# Recognition of NiaR by a helical minibinder

NiaR is a probable transcription repressor from the bacterium Thermotoga maritima. The site considered here combined a surface formed by its strands, a neighbouring helix rich in nonpolar side chains, and the loops around them. The binder was a helical miniprotein of 63 residues.

Target sequence: MHMKTVRQERLKSIVRILERSKEPVSGAQLAEELSVSRQVIVQDIAYLRSLGYNIVATPRGYVLAGGKSGVSRLVAVKHAPEEIKEELLCVVRNGGRIVDVIVEHPVYGEIRGIIDVSSEEEVLKFVNLMEMAKTEPLLTLSGGVHLHTIEAPDEETMERIMRELKKKGFLIEEG

Starting binder sequence: GPSKEEIYQRAIRAVRDPEAMKEFFEFAREHGAEVVIIALREARDRGILKSYDYNRLIAALIF

Predicted complex (target, then binder):
């Protein structure tokens, strides 16, 4: 993994952690979670601020104030298990990020896994992990139906992603 | 079937070593993803697996 790629993944994780927290997150918490020094977190926060993220340091930790300018959507899709690579590539090639996958299990309810891919390289690494597994996919229990949280930098990008998923026949449309 | 302890130890090794990761998924294939997922949830809840490692293993087993 290139050093640039490692830092980019860490920066995305910082933003995600701050976005989802209802309370300030300390530098020590971020350092522990991301397995880096607190000094690296300080440098990452400064860099994120330079990119336009409104991250505020409080006595209790960091807060992402005002959020970021992107958009997020929970998207229902259906396809055969072997079409997963094409689905993920469709999203990232059109400027999106796939945060997670959610599938309904008849006994255990919602089962959620984190994917967190936003580039072709990341998709291919995830696909390699899936190919190592080669288990009978839980996806078959839902007939190929699953949910993704998809993020995009703006609504125009999100609409393009949705159109492309529809063109490939992956979207579940009502009726 | 496999014990929860066996699943925990295989998962711990898997997150540290690519060859053990391969063996872990072969093991999951033999015994069923459902049994493995239940044990992995418990491993995360007990602090045996970090959430990051748990989430990645779960995502791979869904597909």
């Amino acid at each position: 993994m290139h050093m640039k790629t490692v830092r980019q993944e860490r920066l995305k994780s910082i933003v995600r952690i701050l976005e989802r927290s209802k309370e300030p997150v300390s530098g020590a918490q971020l350092a522990e979670e991301l397995s880096v020094s607190r000094q690296v977190i300080v440098q990452d926060i400064a860099y994120l601020r330079s990119l336009g993220y409104n991250i505020v340091a409080t006595p209790r930790g960091y807060v992402l104030a005002g959020g970021k300018s992107g958009v997020s959507r929970l998207v229902a899709v259906k396809h055969a298990p072997e079409e997963i690579k094409e689905e993920l590539l469709c999203v990232v090639r059109n400027g999106g990020r796939i945060v997670d996958v959610i599938v309904e299990h008849p006994v255990y309810g919602e089962i959620r896994g984190i994917i967190d891919v936003s580039s072709e390289e990341e998709v291919l690494k995830f696909v390699n992990l899936m190919e190592m597994a080669k288990t009978e996919p839980l996806l078959t229990l839902s007939g190929g139906v699953h949910l993704h949280t998809i993020e995009a930098p703006d609504e125009e990008t999100m609409e393009r992603i949705m159109r492309e998923l529809k063109k490939k026949g992956f979207l579940i449309e009502e009726g | 079937g496999p014990s929860k302890e066996e699943i925990y130890q295989r998962a711990i090794r898997a997150v540290r070593d690519p060859e053990a990761m391969k063996e872990f998924f072969e093991f999951a294939r033999e015994h069923g993803a459902e049994v493995v997922i239940i044990a992995l949830r418990e491993a995360r809840d007990r602090g045996i697996l970090k959430s990051y490692d748990y989430n990645r293993l779960i995502a791979a087993l869904i597909f």

Every structure described here was computed, and every judgment of binding came from a prediction, not a measurement.

At the start, the binder's second helix lay against the target between L129 and T135, and its third helix reached target H105, Y108 and L138. Its fourth helix ran past target G113 and I114, and the chain ended among the target's hydrophobic side chains. Each design was made from, and compared with, the best one up to that point, called the reference.

## The fourth helix and the end of the chain

The first design changed N to E at position 55, in the fourth helix. According to the prediction, this substitution strengthened binding. Binder N55 had simply rested against target I114. The glutamate formed salt bridges with target R20 and R112, lay along target R112, G113 and I114, and shared a backbone hydrogen bond with I114.

A carboxylate complements nearby arginines in a way that a neutral amide cannot, and this attraction probably helped seat the binder against the strand. E55 was carried forward in the new reference.

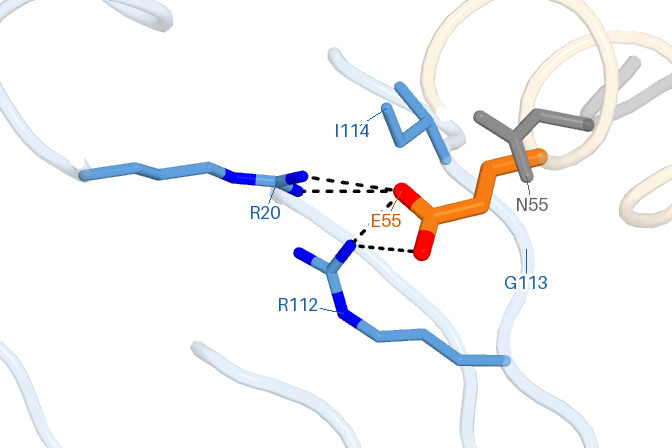
N to E at position 55, with the old side chain in gray, the new one in orange, and target R20, R112, G113 and I114 in blue. In every panel, a dashed line is a polar contact in that particular model; the discussion ignores those that don't recur across predictions.

The next design changed L to I at position 61 and I to R at position 62. When these substitutions were made, predicted binding went down sharply, and the binder could not be placed with confidence. Binder L61 had only grazed target A133 and L138. Binder I62, however, had nestled against target V101, V103 and I111, with backbone hydrogen bonds to target L138 and L139. Burying a charge among such side chains is costly, so the arginine was the likelier cause, although the pair was not separated.

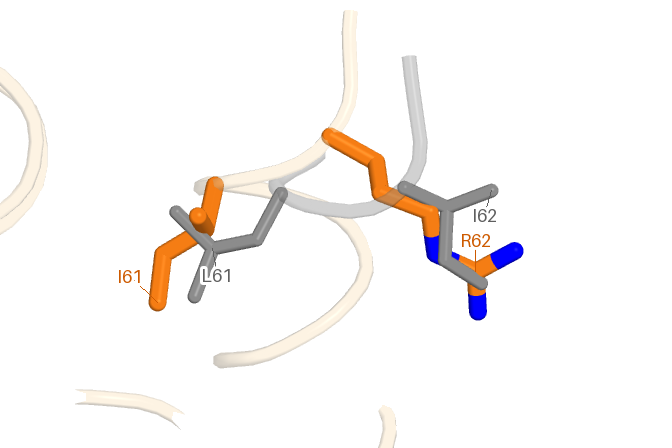
I to R at position 62 and L to I at position 61, with the earlier binder superimposed on the new pose.

A to L at position 43 was then combined with F to Q at position 63. The upshot was a severe deterioration in predicted binding, with no dependable arrangement of the complex. Binder A43, in the third helix, had made no consistent contact with the target. The terminal F63 had been surrounded by target I84, V101, F126, M130, L139 and H146. A polar amide may have been a poor match for that largely oily pocket, but the larger leucine could also have disturbed the binder's own packing.

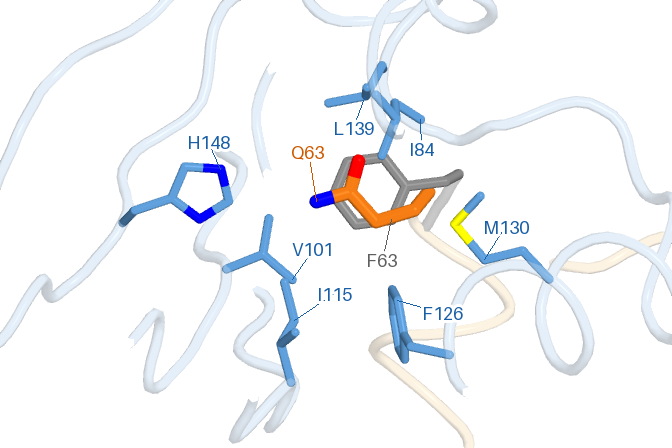
F to Q at position 63, shown with target I84, V101, I115, F126, M130, L139 and H148.

## The second helix and the two ends of the fourth

In the second helix, E to Y at position 26 came with R to I at position 29. As a result, much of the predicted affinity was lost, and no reliable pose remained. Binder E26 had scarcely reached target M132, whereas R29 had stretched along target A133, K134 and T135. A short, branched isoleucine lacks the reach and polar tip of arginine, which may have mattered beside this loop. The tyrosine's share in the loss was unknown.

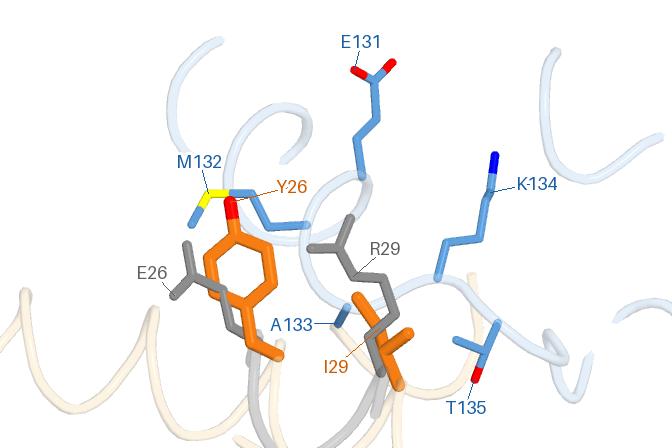
R to I at position 29 and E to Y at position 26, beside the target segment from E131 to T135.

Another design changed I to W at position 58 and I to V at position 62. In the computation, the pair appeared to compromise binding badly, leaving the binder's placement uncertain. Binder I58 had lightly brushed target I111, R112 and G113, and there may have been too little room there for tryptophan. Valine, one carbon smaller than the isoleucine it replaced, may also have filled the patch at target V101, V103 and I111 less well. Either change could have been responsible.

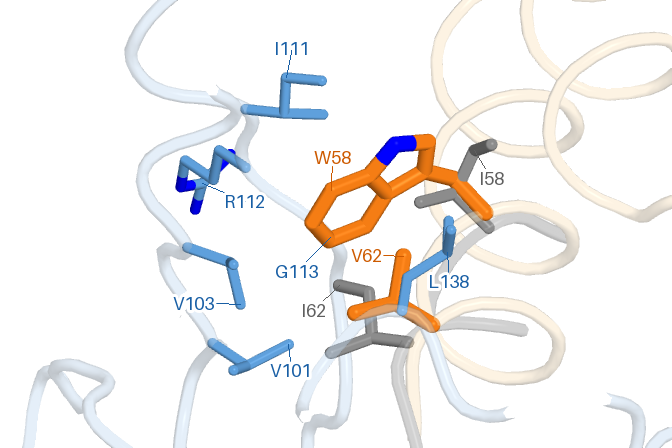
I to V at position 62 and I to W at position 58, with target V101, V103, I111, R112, G113 and L138.

Near the beginning of the fourth helix, Y to L at position 52 was tried alone. With this substitution in place, predicted binding stayed about where it was. The tyrosine had touched target R16 and I114, while the leucine kept I114 and met target G52. Nearby, binder K50 gained a hydrogen bond to the backbone of target S50. The aromatic ring therefore seemed dispensable, perhaps because either side chain could cover target I114. The reference kept its tyrosine.

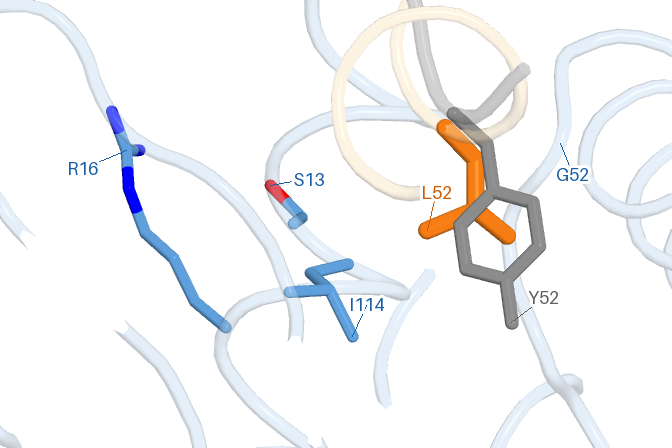
Y to L at position 52, shown with target S13, R16, G52 and I114.

F to L at position 25, in the second helix, was paired with K to H at position 50, in the loop before the fourth. The net effect was that modelled binding deteriorated. Binder F25 had covered target L129, M132 and A133, but the leucine touched A133 and T135. Binder K50 had lain against target E33, whereas the histidine met target K4 and Q8 and hydrogen bonded to target T5.

Binder A59 and A60 also lost their respective contacts with target F126 and L129, and binder R16 came near the like charge of target K4. Poorer coverage of the target's nonpolar helix plausibly outweighed the new hydrogen bonding. Neither substitution was retained.

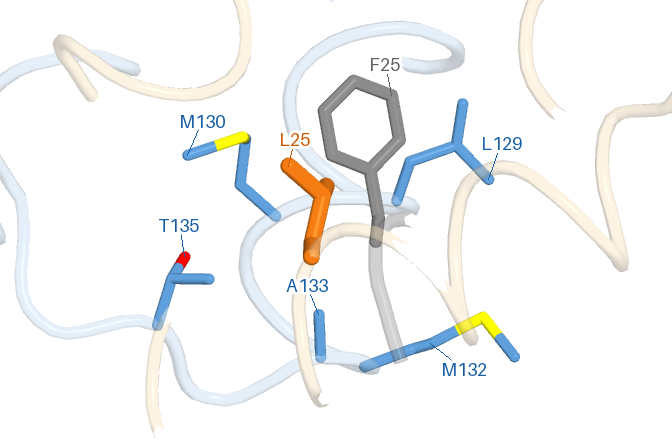
F to L at position 25, with target L129, M130, M132, A133 and T135.

## The middle of the fourth helix

The following design changed K to V at position 22 and A to Y at position 59. These substitutions cost a great deal of predicted affinity, and the complex had no well-defined pose. Binder K22 had leaned on target M132, and A59 had fitted against target G113 and F126. Glycine lets a partner approach its backbone closely, so a tyrosine in place of the small alanine may have held the surfaces apart. A contribution from the valine could not be excluded.

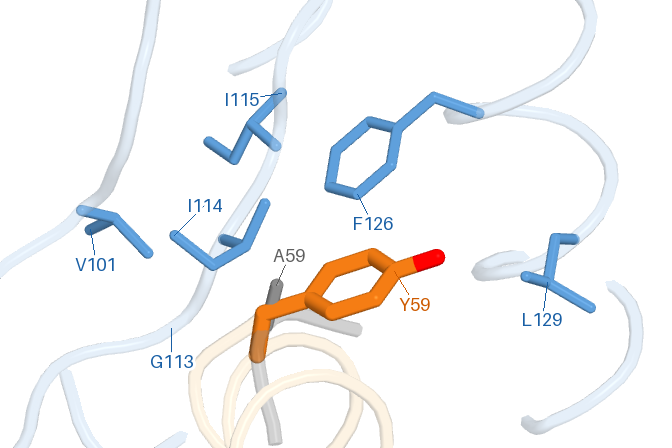
A to Y at position 59, among target V101, G113, I114, I115, F126 and L129.

E to R at position 55 was made together with R to F at position 56. By the prediction, binding was greatly weakened, and no trustworthy pose emerged. Binder R56 had been only marginally in contact with target I114, but E55 had paired with target R20 and R112. Reversing its charge would have replaced that attraction with repulsion, a reasonable explanation even though the phenylalanine was never assessed separately.

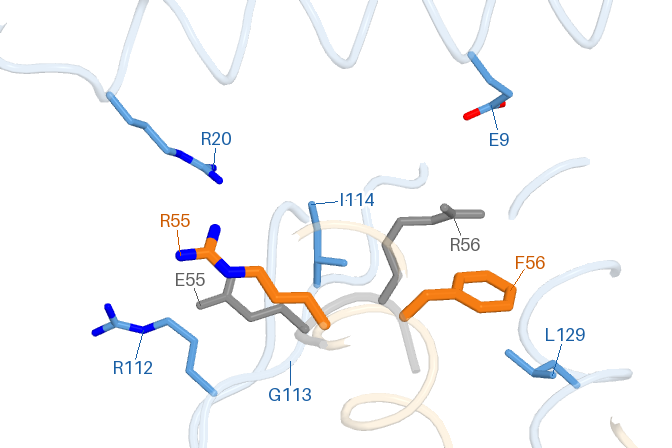
E to R at position 55 and R to F at position 56, with target E9, R20, R112, G113, I114 and L129.

Next came R to Q at position 29 with E to Y at position 55. Once both were introduced, expected binding fell steeply and the binder's position became unclear. Tyrosine could not reproduce the glutamate's salt bridges, and glutamine offered less reach than arginine along target A133, K134 and T135. Separate parts of the interface had changed at once, and the loss could have arisen at either.

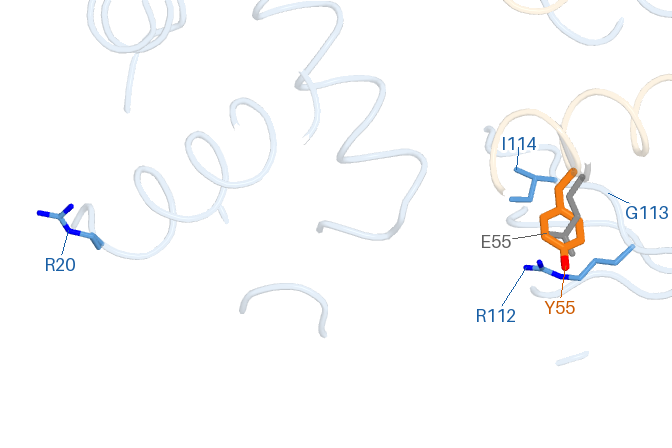
E to Y at position 55, beside target R20, R112, G113 and I114.

A further design joined A to Y at position 59 with F to Q at position 63. The result was much poorer computed binding, again without a credible pose. It put a large ring where alanine had met target G113 and F126, and a polar group where phenylalanine had occupied the hydrophobic pocket. Both substitutions had appeared in earlier unfavorable pairs, and combining them did not reveal how much each mattered.

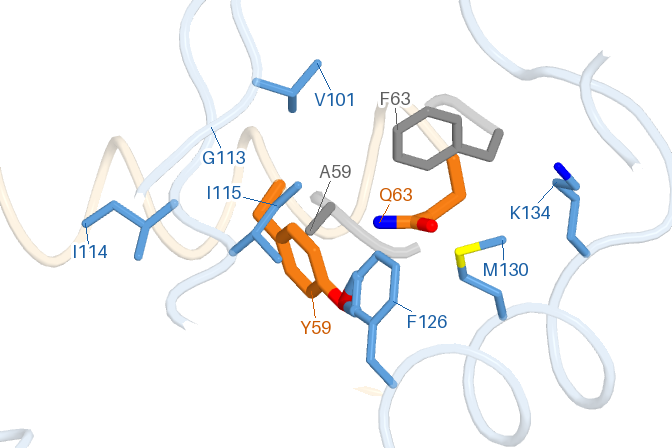
F to Q at position 63 and A to Y at position 59, with target V101, G113, I114, I115, F126, M130 and K134.

A to F at position 59 was then made on its own. Through this one substitution, predicted affinity was greatly reduced, and the binder could no longer be reliably positioned. Phenylalanine is nonpolar, so the difficulty was most likely its size. The space beside target G113 and F126 apparently accommodated a methyl group but not an aromatic ring, a reading that also fitted both designs with tyrosine there. The reference still differed from the start only by E55.

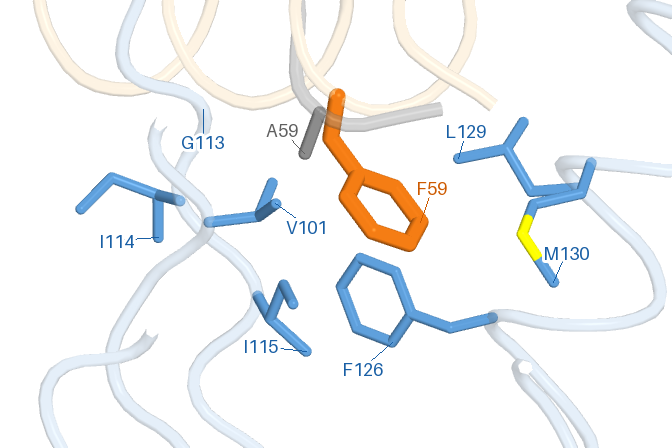
A to F at position 59, among target V101, G113, I114, I115, F126, L129 and M130.

## Along the target's nonpolar helix

K to E at position 22 was combined with A to P at position 60. In the prediction, this pair boosted binding substantially. Binder E22 lay against target M132, as the lysine had. P60 kept the alanine's contacts with target L129 and M130 and extended them to F126, while binder I37 gained contact with target I111.

Proline often disrupts helices, but so near the end of the chain its compact ring may have added nonpolar contact at little cost. The charge reversal at position 22 could also have helped, so the credit belonged to the pair. Both entered the new reference.

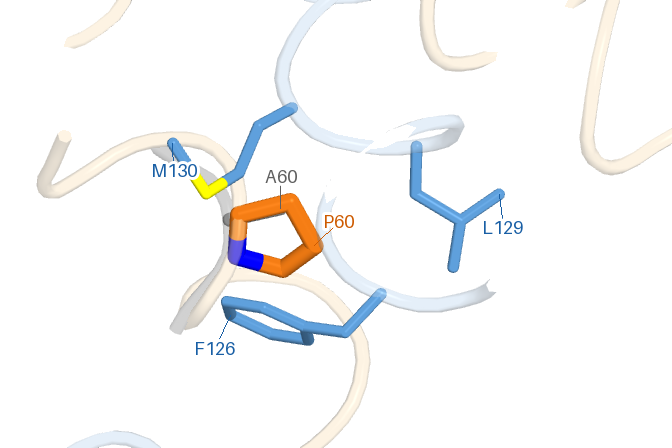
A to P at position 60, with target F126, L129 and M130.

The next design changed R to K at position 29. With lysine in this position, modelled binding stayed essentially level. In this reference the arginine had touched target A133, and the lysine reached both M132 and A133. Elsewhere, binder Y52 gained a hydrogen bond to target S13, and E55 lost contact with target G113. One long, positively charged side chain seemed able to stand in for the other, and the reference retained R29.

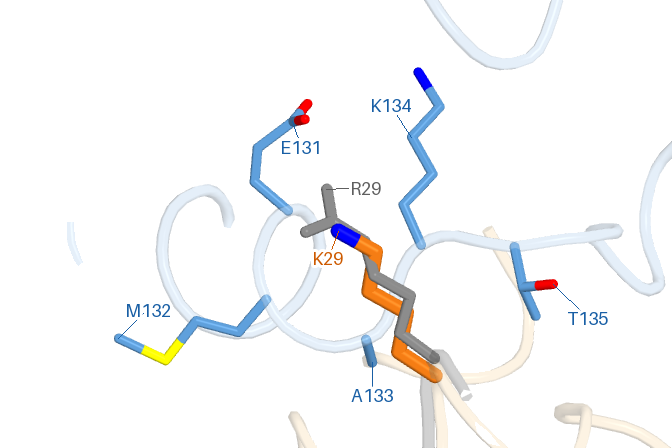
R to K at position 29, alongside target E131, M132, A133, K134 and T135.

## The third helix, the terminal pocket and the flanking loops

In the third helix, E to L at position 34 accompanied I to F at position 37. Predicted affinity was neither clearly gained nor lost as a result. Binder E34 had hydrogen bonded to target H105 and touched L138, whereas the leucine lay against target Y108. The phenylalanine kept the isoleucine's contacts with target I111 and L138 and added Y108. Binder E55, meanwhile, lost its salt bridge to target R112. Added nonpolar contact may have roughly balanced the lost polar interactions, and the pair was not carried forward.

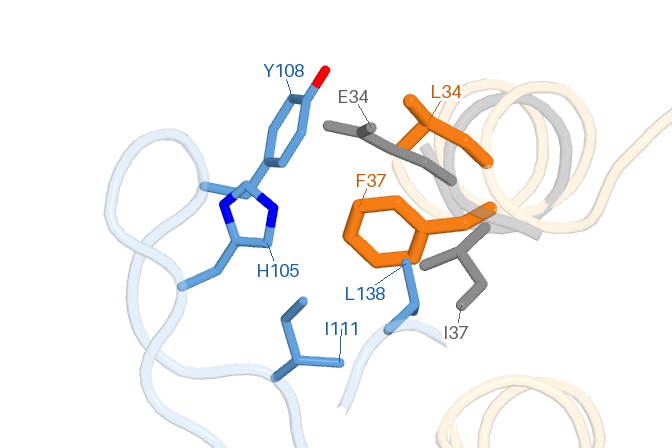
I to F at position 37 and E to L at position 34, with target H105, Y108, I111 and L138.

E to R at position 26 was made with F to A at position 63. According to the computation, binding improved, and this design became the reference. Binder position 26 only skimmed target M132, before and after. A63 stayed against target F126 and M130 but gave up the phenylalanine's contacts with target I84, V101, I115 and L139. At the periphery, binder P18 met target M1 and binder K50 met target E32, while hydrogen bonds to the backbone of target Y108 and L138 were lost.

These contacts did not readily explain the gain, and neither substitution was isolated. The design did show that the predicted interface could do without a large terminal ring.

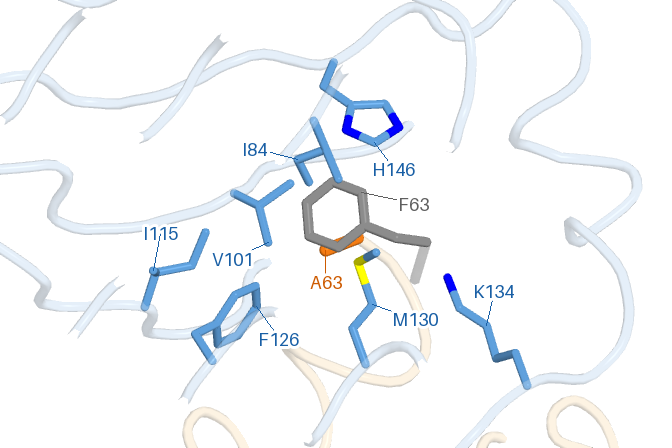
F to A at position 63, shown with target I84, V101, I115, F126, M130, K134 and H146.

R to K at position 29 was then paired with I to R at position 38. Once these were made, predicted binding dropped sharply, and the reference was kept. Like the arginine before it, binder K29 ran along the target from M132 to T135, though its hydrogen bonding shifted from target E131 and A133 to K134 and T135. At binder position 38, the isoleucine's packing against target Y108 gave way to a hydrogen bond from arginine.

Because K29 had been neutral in an earlier reference, suspicion fell mainly on R38, which put a charge where a nonpolar side chain had met the tyrosine. The background had changed, however, so this remained an inference.

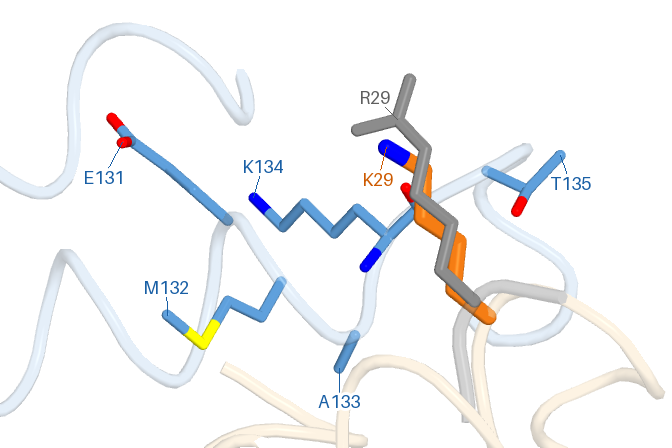
R to K at position 29, with the target segment from E131 to T135.

## The interface as a whole

The best design overall carried five substitutions: K to E at position 22, E to R at position 26, N to E at position 55, A to P at position 60 and F to A at position 63. It was predicted to bind far better than the starting binder, and its interface was modelled with confidence.

Final binder sequence: GPSKEEIYQRAIRAVRDPEAMEEFFRFAREHGAEVVIIALREARDRGILKSYDYERLIAPLIA

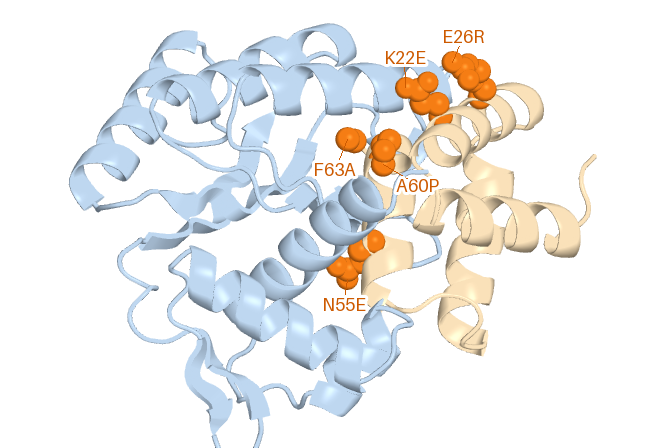
The whole final complex, with the target in pale blue, the binder in pale orange and the side chains that differ from the start as orange spheres.

The predictions favored a binder anchored by its fourth helix. The clearest preferences, each supported by a single substitution, were for glutamate at position 55, facing target R112, and for a small residue at position 59, against target G113 and F126. Evidence from pairs favored isoleucine at position 62 on target V101, V103 and I111, proline at position 60 on the target's nonpolar helix, and a nonpolar residue at position 63, where alanine sufficed.

Around this core, the favored designs kept phenylalanine at binder position 25, a long basic side chain at 29 and isoleucine at 38 beside target Y108, while positions 34, 37 and 52 tolerated the nonpolar replacements tried. The predictions argued most directly against an aromatic ring at position 59. With less certainty, because these changes came in pairs, they also argued against removing the negative charge at 55, placing arginine at 38 or 62, enlarging 58 to tryptophan or ending the chain with glutamine.